Side-chain replacements in a minibinder against a bacterial protein-tyrosine-phosphatase

Target phosphatase: MVKKILFVCLGNICRSPAAEGIFNHKIKERDLEKFFVVDSAGTGSWHVGNLPDKRMRATALSRGIELTSRSRQIEENDLYEFDQILVMDKDNLDAVKSLTKDQNNPVNSKIKLILSYSKNFQLDEVPDPYYGGQNGFDKVIDLLDDAMDGLIDSLTN

Starting minibinder, 93 residues: GLSDVTVDNFDVDDFDVDEDTAENAKNELRDRDDTPDDALDFIDGLDDDDSEDVVVAKFNDLLVALKNEPKVSSEIYRLLFDYVIYELKRRRR

Modelled complex:
């Protein structure tokens, strides 16, 4: 059975493309590519069509990960199409849950904060690196790398 | 967090904001029900003849005003930032 995983942030140019890239990198390393479909999306729309932020692309590349996605806005149908929807922060969580008219809709159980899978960090949310310097991008990748191991373990054990 | 950000600390060339992205950001700010009036006044009040320094000063004044607003969303700050970065970039050209 193929599991469909969607990573979501605000603009789909920094955090969620990095998450998508890290996930793809790790499933390739583990020879698990045939078991997963992964994508990313944003809650906002004004970056639609853009490559990931050049700073995030450079930081990911320094870790051996090439980010090639184009920004897209999350749609209500994504909640039905994907098996898990991993959001970066509580604002993303609220925005994605608001896509349905019924907050008791069962699909909302698919939506989780990605750092709930963290093994080694005690942060609830992935900070938006957009306004910061280089260390913000490195921190995002460190947080996501750690949480991604936990996520993949949960999906394969 | 985002409310503590100023444009004085940024190199505008670090950001990939193009004309289309900035126009989309501006249009969304005007379309949203939750955009503060101060933000709309800022957008409408930018003069093409304003220098980079004046644009920065006006934006910093806006950021101070927004700290007095209840719960301005991170999306509003992000939209404003992308608009301002583009306005600064085009003045350099």
């Amino acid at each position: 059975m193929v599991k469909k995983i969607l990573f979501v942030c605000l603009g789909n140019i920094c955090r969620s493309p990095a998450a998508e890239g890290i996930f793809n990198h790790k499933i390739k390393e583990r020879d698990l590519e045939k078991f997963f479909v992964v994508d990313s999306a944003g809650t906002g729309s004004w970056h639609v069509g853009n490559l990931p932020d050049k700073r995030m692309r450079a930081t990911a590349l320094s870790r051996g990960i090439e980010l090639t996605s184009r920004s897209r806005q999350i749609e209500e149908n994504d909640l039905y199409e994907f098996d898990q929807i991993l959001v970066m922060d509580k604002d993303n969580l609220d925005a994605v849950k608001s896509l349905t008219k019924d907050q008791n809709n069962p699909v909302n159980s698919k939506i989780k904060l990605i750092l709930s899978y963290s093994k080694n960090f005690q942060l609830d949310e992935v900070p938006d690196p957009y306004y910061g310097g280089q260390n913000g991008f490195d921190k995002v990748i460190d947080l996501l790398d750690d949480a991604m191991d936990g996520l993949i373990d949960s999906l394969t054990n | 967090g985002l409310s503590d950000v100023t444009v004085d600390n940024f190199d505008v060339d670090d950001f990939d904001v193009d004309e289309d992205t900035a126009e989309n950001a501006k249009n969304e700010l005007r379309d949203r029900d939750d955009t503060p009036d101060d933000a709309l006044d800022f957008i409408d009040g930018l003069d093409d003849d304003d220098s980079e320094d004046v644009v920065v000063a006006k934006f910093n004044d806006l950021l101070v005003a927004l700290k007095n607003e209840p719960k301005v969303s991170s999306e509003i700050y992000r939209l404003l930032f992308d608009y301002v970065i583009y306005e600064l970039k085009r003045r350099r050209r």

The site lay mostly in target loops, which presented Leu10, Trp46, His47, Asp128, Tyr130 and Tyr131, with Lys54 and Arg55 on a nearby helix. The binder met this largely aromatic surface with its N-terminal loop and helices 1 and 4. All structures were computed, and the effect of each replacement was inferred from the predicted interface rather than measured. Each mutant was made from the best design so far, called the parent, and compared with it.

1. In the binder's N-terminal loop, Phe10 packed against target Tyr131, and Asp13 made a backbone hydrogen bond to target Lys54. Phe10 to Pro and Asp13 to Leu were modeled together and appeared to impair binding severely. The mutant could not be placed reliably on the target. Proline may have distorted the loop, but the effects of the two replacements were not separable.

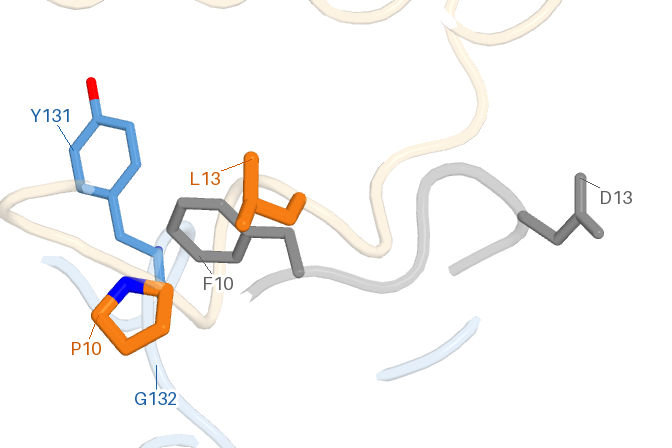
Phe10 to Pro and Asp13 to Leu, laid onto the parent's pose near target Tyr131 and Gly132, with old side chains gray, new ones orange and target residues blue. Only one of the repeated predictions is pictured each time, with dashes for its possible hydrogen bonds; the text follows the consensus of the predictions, so the two can differ.

2. Val17 to Arg changed a loop residue that grazed target Tyr130. Arg78 to Val changed a helix 4 residue that lay against target Leu10, Trp46, Tyr130 and Tyr131 and formed a salt bridge with Asp128. Relative to the parent, the pair greatly reduced predicted binding. No dependable pose emerged. Valine has neither the reach nor the charge of arginine, a plausible cause, although Arg17 may have contributed.

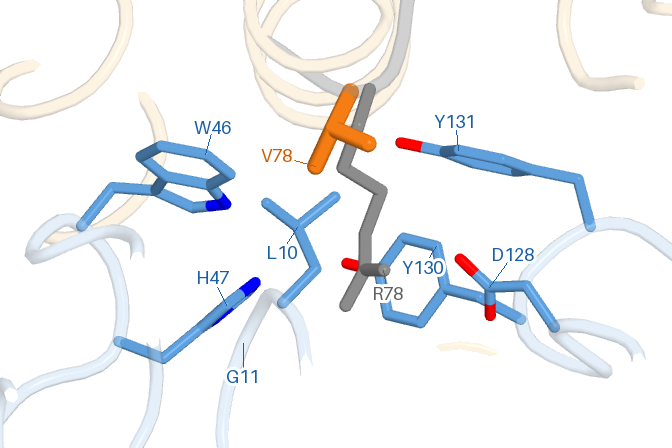
Arg78 to Val among target Leu10, Trp46, Asp128, Tyr130 and Tyr131.

3. Thr21, in binder helix 1, rested on target Trp46 and His47 and hydrogen-bonded to Asn50. Changing Thr21 to Trp left a much weaker predicted binder. The indole touched those residues and target Ile13, and hydrogen-bonded to His47. However, binder Asn24 and Ala25 came off target Trp46, and binder Glu28 lost its bond to target Ser45. The bulky ring probably displaced helix 1.

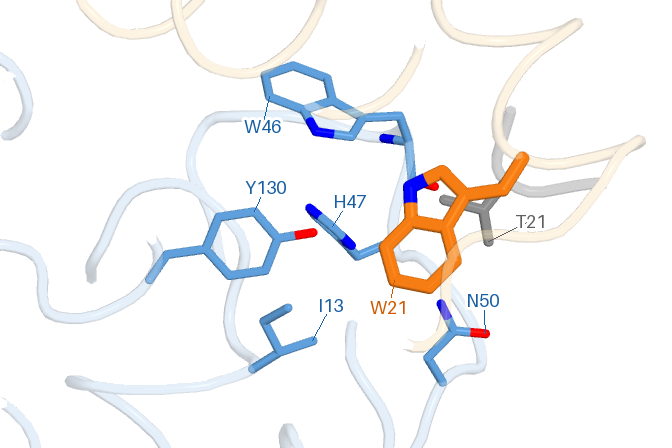
Thr21 to Trp beside target Ile13, Trp46, His47 and Asn50.

4. Val17 to Pro altered the loop position that lightly brushed target Tyr130. With proline installed, the binder was predicted to be far inferior, and its placement was uncertain. So slight a contact hardly explained the loss; proline may have forced an unsuitable backbone shape.

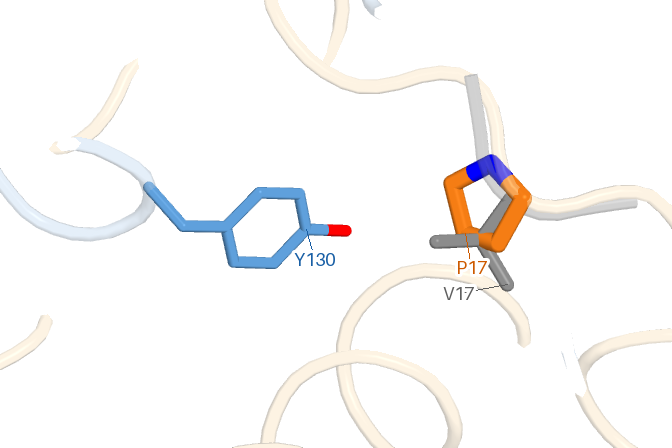
Val17 to Pro near target Tyr130.

5. Phe10 to Ile replaced the ring on target Tyr131, and Arg78 to Glu reversed the charge facing target Asp128. As modeled, the pair appeared to impair binding severely. Ile10 made no lasting contact. Glu78 touched target Tyr131, with a backbone hydrogen bond, but no longer packed against Leu10, Trp46 or Tyr130. Its carboxylate sat near Asp128, so repulsion probably compounded the lost packing.

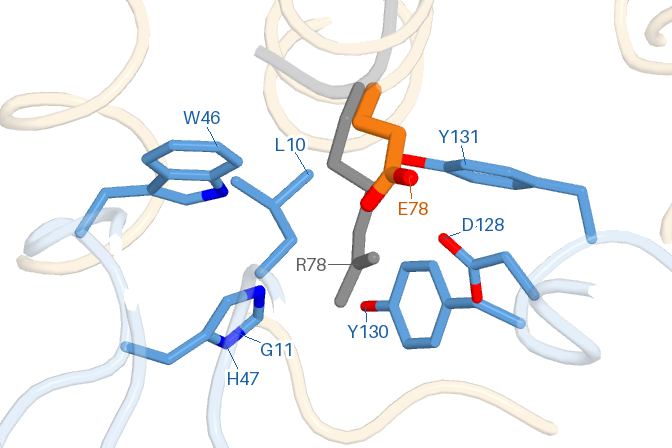
Arg78 to Glu among target Leu10, Trp46, Asp128 and Tyr131.

6. Phe15 to Leu changed a loop residue lying against target Arg55 and Tyr130. Its predicted effect was to reduce binding. Leu15 kept Tyr130 but lost Arg55, and packing also lapsed between binder Asp16 and target Lys54, and between binder Phe81 and target Tyr130. A flat aromatic ring seemed to span this gap better than the smaller, branched leucine.

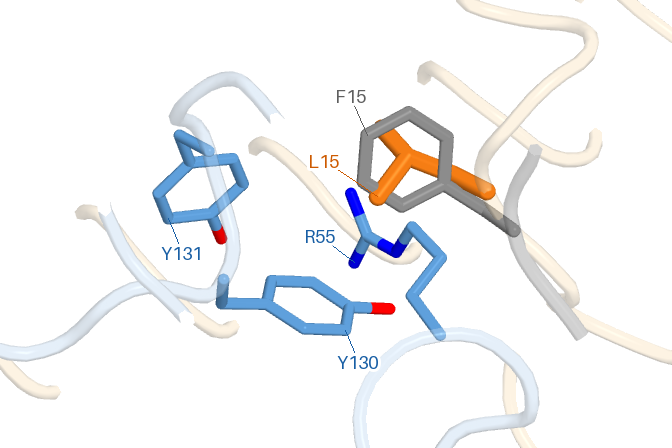
Phe15 to Leu near target Arg55, Tyr130 and Tyr131.

7. Thr21 to Glu changed the contact with target Trp46, His47 and Asn50, while Arg78 to Tyr replaced the partner of target Asp128. Swapping in both left a far weaker binder in the prediction, with no trustworthy pose. Tyrosine cannot form the salt bridge, and glutamate may have fitted poorly beside the target's rings, but neither cause was isolated.

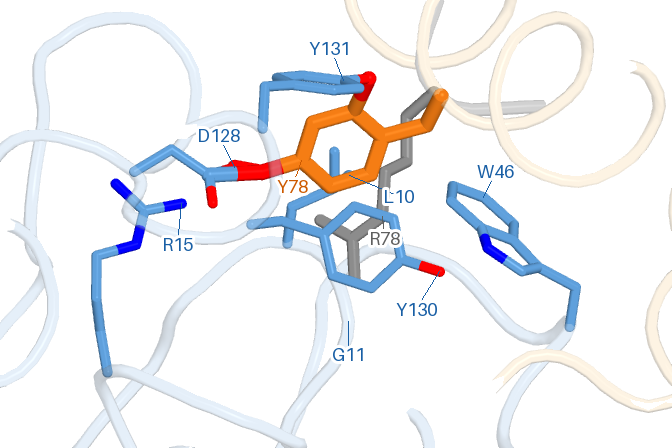
Arg78 to Tyr among target Leu10, Trp46, Asp128 and Tyr130.

8. Asp82, in binder helix 4, hydrogen-bonded to target Trp46, His47 and Tyr130 and packed against Trp46 and Tyr130. With Asp82 to Ala installed, the binder was computed to be far inferior. No reliable complex was obtained. Alanine's methyl group cannot accept hydrogen bonds, which suggested that the carboxylate had anchored the helix to the polar groups of these aromatic residues.

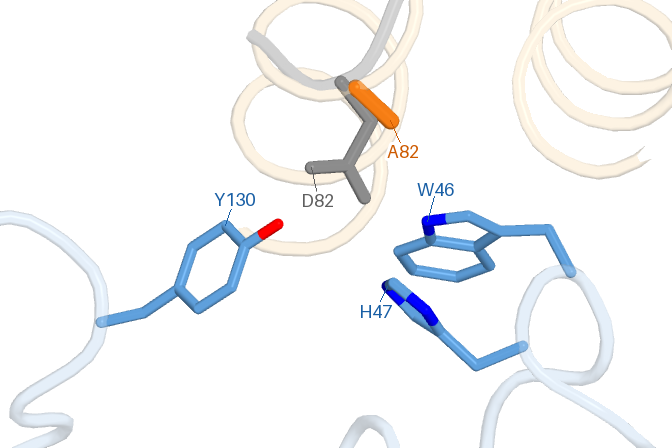
Asp82 to Ala, laid onto the parent's pose, with target Trp46, His47 and Tyr130.

9. Binder Asn24, in helix 1, touched target Trp46, and binder Phe81, in helix 4, lay against target Tyr130 and Tyr131. Asn24 to Tyr and Phe81 to Met were modeled together and appeared to impair binding greatly. The pose was too uncertain to show new contacts. Crowding at Trp46, loss of ring packing on the tyrosines, or both could have been responsible.

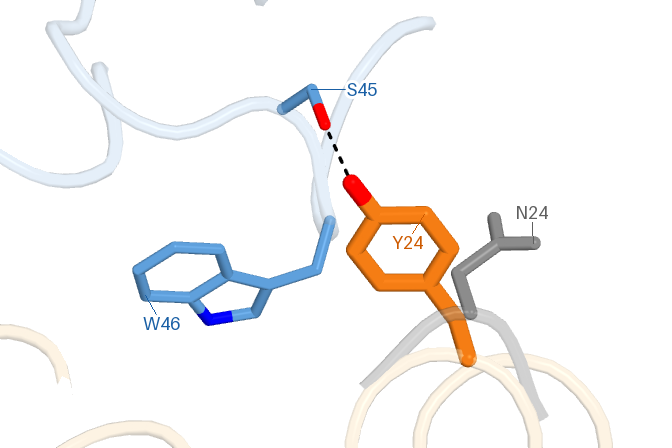
Asn24 to Tyr beside target Ser45 and Trp46.

10. Leu79 to Met changed a helix 4 residue in contact with target Trp46. Relative to the parent, it improved predicted binding. Met79 touched the same ring, while binder Asp16 came near the like-charged target Asp53. These contacts did not explain the gain, though flexible methionine may have fitted the indole more closely. This mutant became the parent.

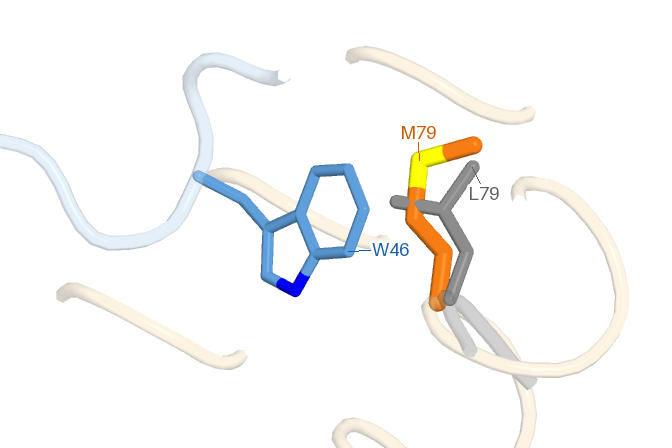
Leu79 to Met beside target Trp46.

11. Ala25 to Lys enlarged a helix 1 residue resting on target Trp46. Arg78 to Tyr replaced a side chain that now touched target Leu10, Trp46 and Tyr130, hydrogen-bonded to His47 and paired with Asp128. Swapping in both left a much weaker predicted binder, without a credible pose. Lysine may have crowded Trp46, adding to the loss of arginine's charge.

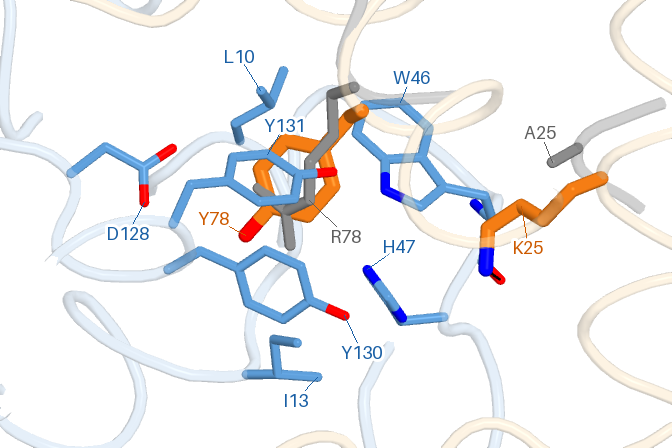
Arg78 to Tyr and Ala25 to Lys around target Trp46, His47 and Asp128.

12. Asn24 to Val placed a small hydrophobic group where the amide had touched target Trp46. With valine installed, the binder was predicted to be about equivalent. Val24 kept that contact, and binder Asp16 gained a salt bridge to target Lys54. The amide therefore seemed dispensable. The parent was retained.

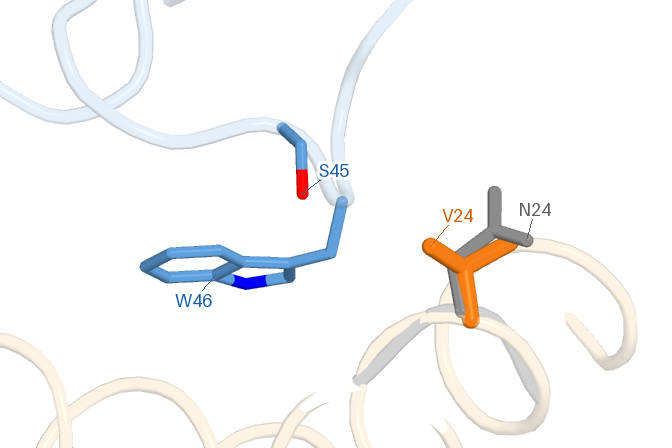
Asn24 to Val beside target Ser45 and Trp46.

13. Asp18 to Gln changed a loop residue that skimmed target Asn50, and Arg78 to Lys changed the cation paired with target Asp128. In the model, the pair appeared to impair binding. Gln18 had no persistent contact. Lys78 kept the salt bridge and the packing on target Leu10 and Trp46 but lost His47 and Tyr130, and binder Asp16 lost its hydrogen bond to the backbone of target Lys54. Charge alone probably could not replace the flat guanidinium group, though Gln18 may have shared the blame.

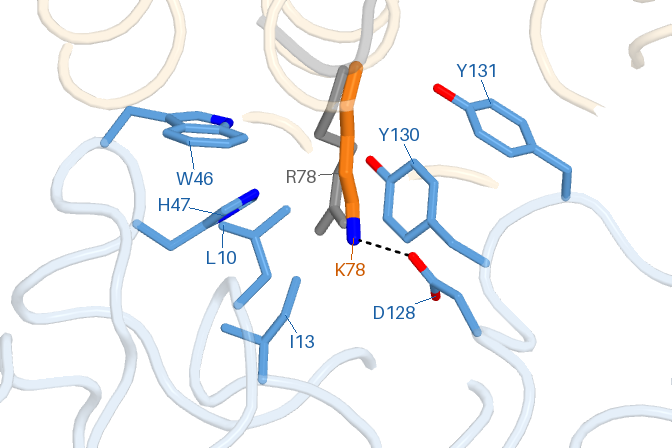
Arg78 to Lys among target Leu10, Trp46, His47, Asp128 and Tyr130.

14. Leu2 to Pro altered an N-terminal contact with target Tyr131, and Glu75 to Asp shortened a helix 4 residue touching target Leu10. Together they did essentially nothing to predicted binding. Pro2 still met Tyr131, and Asp75 touched target Trp46 as well as Leu10. Preserved packing may explain the tolerance. Neither replacement was carried forward.

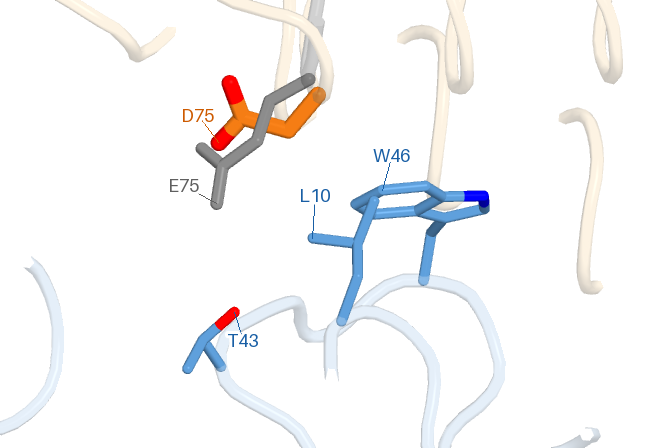
Glu75 to Asp near target Leu10, Thr43 and Trp46.

15. Phe15 to Tyr added a hydroxyl to the ring against target Arg55 and Tyr130, and Glu75 to Met removed the charge beside target Leu10. Swapping in both left a stronger predicted binder. Tyr15 kept its packing and hydrogen-bonded to the Tyr130 backbone, while Met75 spread across target Leu10, Thr43, Gly44 and Trp46. Binder Asp16 gained a salt bridge to target Lys54, and target Tyr131 gained a backbone hydrogen bond with binder Arg78 but lost binder Phe10. Tyrosine's hydrogen bond and methionine's wider nonpolar contact were both plausible causes. This mutant became the parent.

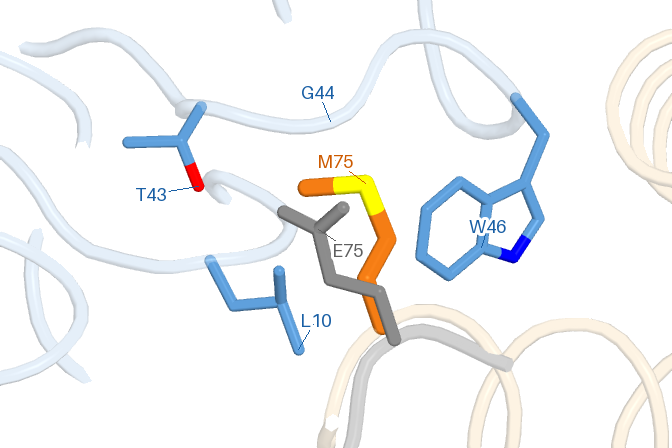
Glu75 to Met beside target Leu10, Thr43, Gly44 and Trp46.

16. Thr21 to Val removed the hydroxyl from the residue bonded to target Asn50. Ser74 to Lys lengthened a helix 4 residue that now only grazed target Leu10 and Asp91. With both installed, the binder was computed to be roughly equivalent. Val21 scarcely reached target Trp46, His47 and Asn50, while Lys74 formed a salt bridge with Asp91. The effects may have been small or may have cancelled. The parent was kept.

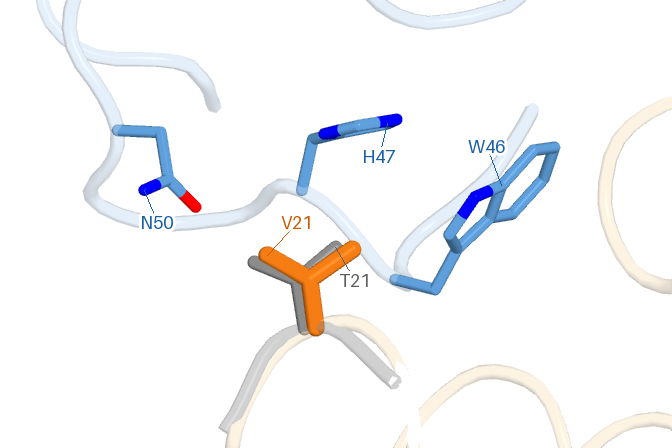
Thr21 to Val near target Trp46, His47 and Asn50.

17. Binder Arg78 lay among the target's rings, bonded to target His47, Asp128 and Tyr131. Arg78 to Tyr was modeled alone and appeared to impair binding. Tyr78 still packed against target Leu10, Trp46, Tyr130 and Tyr131 but made none of those polar bonds, the likely cause. The loss was milder than in mutants 7 and 11, which had other parents and accompanying replacements.

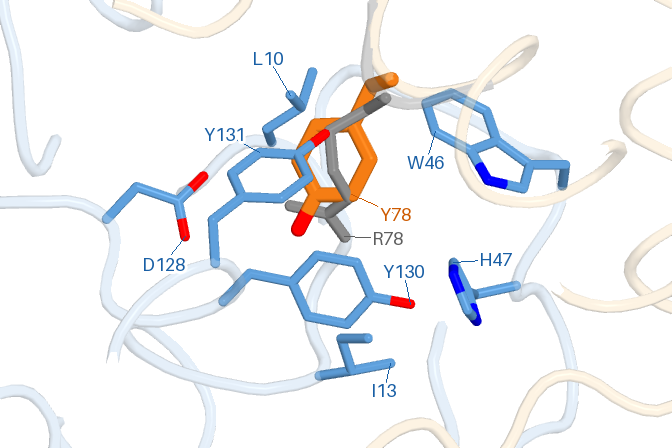
Arg78 to Tyr among target Leu10, Trp46, His47, Asp128, Tyr130 and Tyr131.

18. Thr21 to Val, at the contact with target Trp46, His47 and Asn50, was combined with Asp33 to Lys, at a loop position with no regular target contact. Predicted binding was essentially unchanged. Val21 again made only glancing contact, and Lys33 found no steady partner. The hydrogen bond to Asn50 therefore seemed to matter little. Neither replacement was kept.

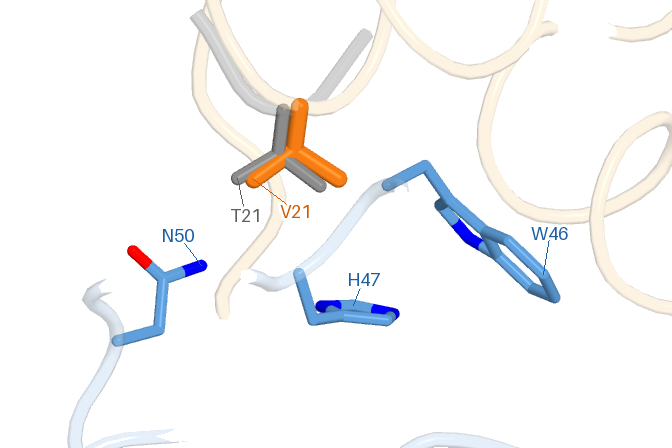
Thr21 to Val beside target Trp46, His47 and Asn50.

The best design was mutant 15, carrying Phe15 to Tyr, Glu75 to Met and Leu79 to Met. It was predicted to bind far better than the starting design, and its interface was modeled with confidence.

Final minibinder: GLSDVTVDNFDVDDYDVDEDTAENAKNELRDRDDTPDDALDFIDGLDDDDSEDVVVAKFNDLLVALKNEPKVSSMIYRMLFDYVIYELKRRRR

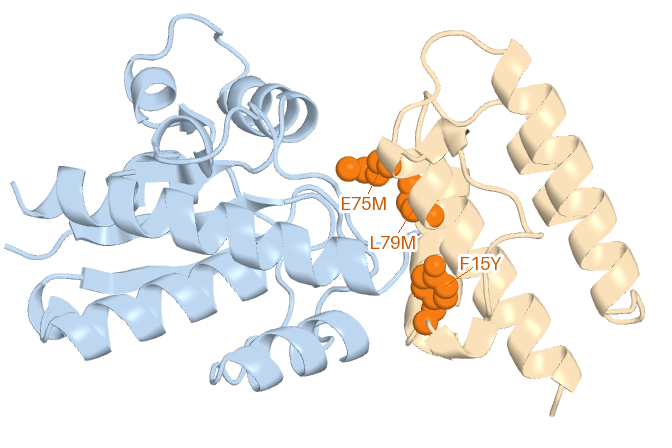
The final complex, with the target pale blue, the binder pale orange and side chains that differ from the start as orange spheres.

The predictions favored a binder whose helix 4 supplied both polar bonds and packing to the target's aromatic loops. Binder Asp82 hydrogen-bonded to target Trp46, His47 and Tyr130, and binder Arg78 combined packing with a salt bridge to target Asp128. Every mutant lacking either fared worse. Beside target Trp46, methionine was preferred to leucine at binder position 79. Binder position 15 favored an aromatic ring against target Arg55 and Tyr130, and Tyr15 and Met75 were favored as a pair. Binder Phe81 covered the target tyrosines, although it was never replaced alone.

In helix 1, the predictions favored compact side chains facing target Trp46. Valine was tolerated at binder positions 21 and 24, whereas tryptophan at 21 was strongly disfavored, as were paired replacements that included Glu21, Tyr24 or Lys25. They also argued against proline at binder position 17, and possibly 10, though it was tolerated at 2, and against an acidic side chain facing target Asp128.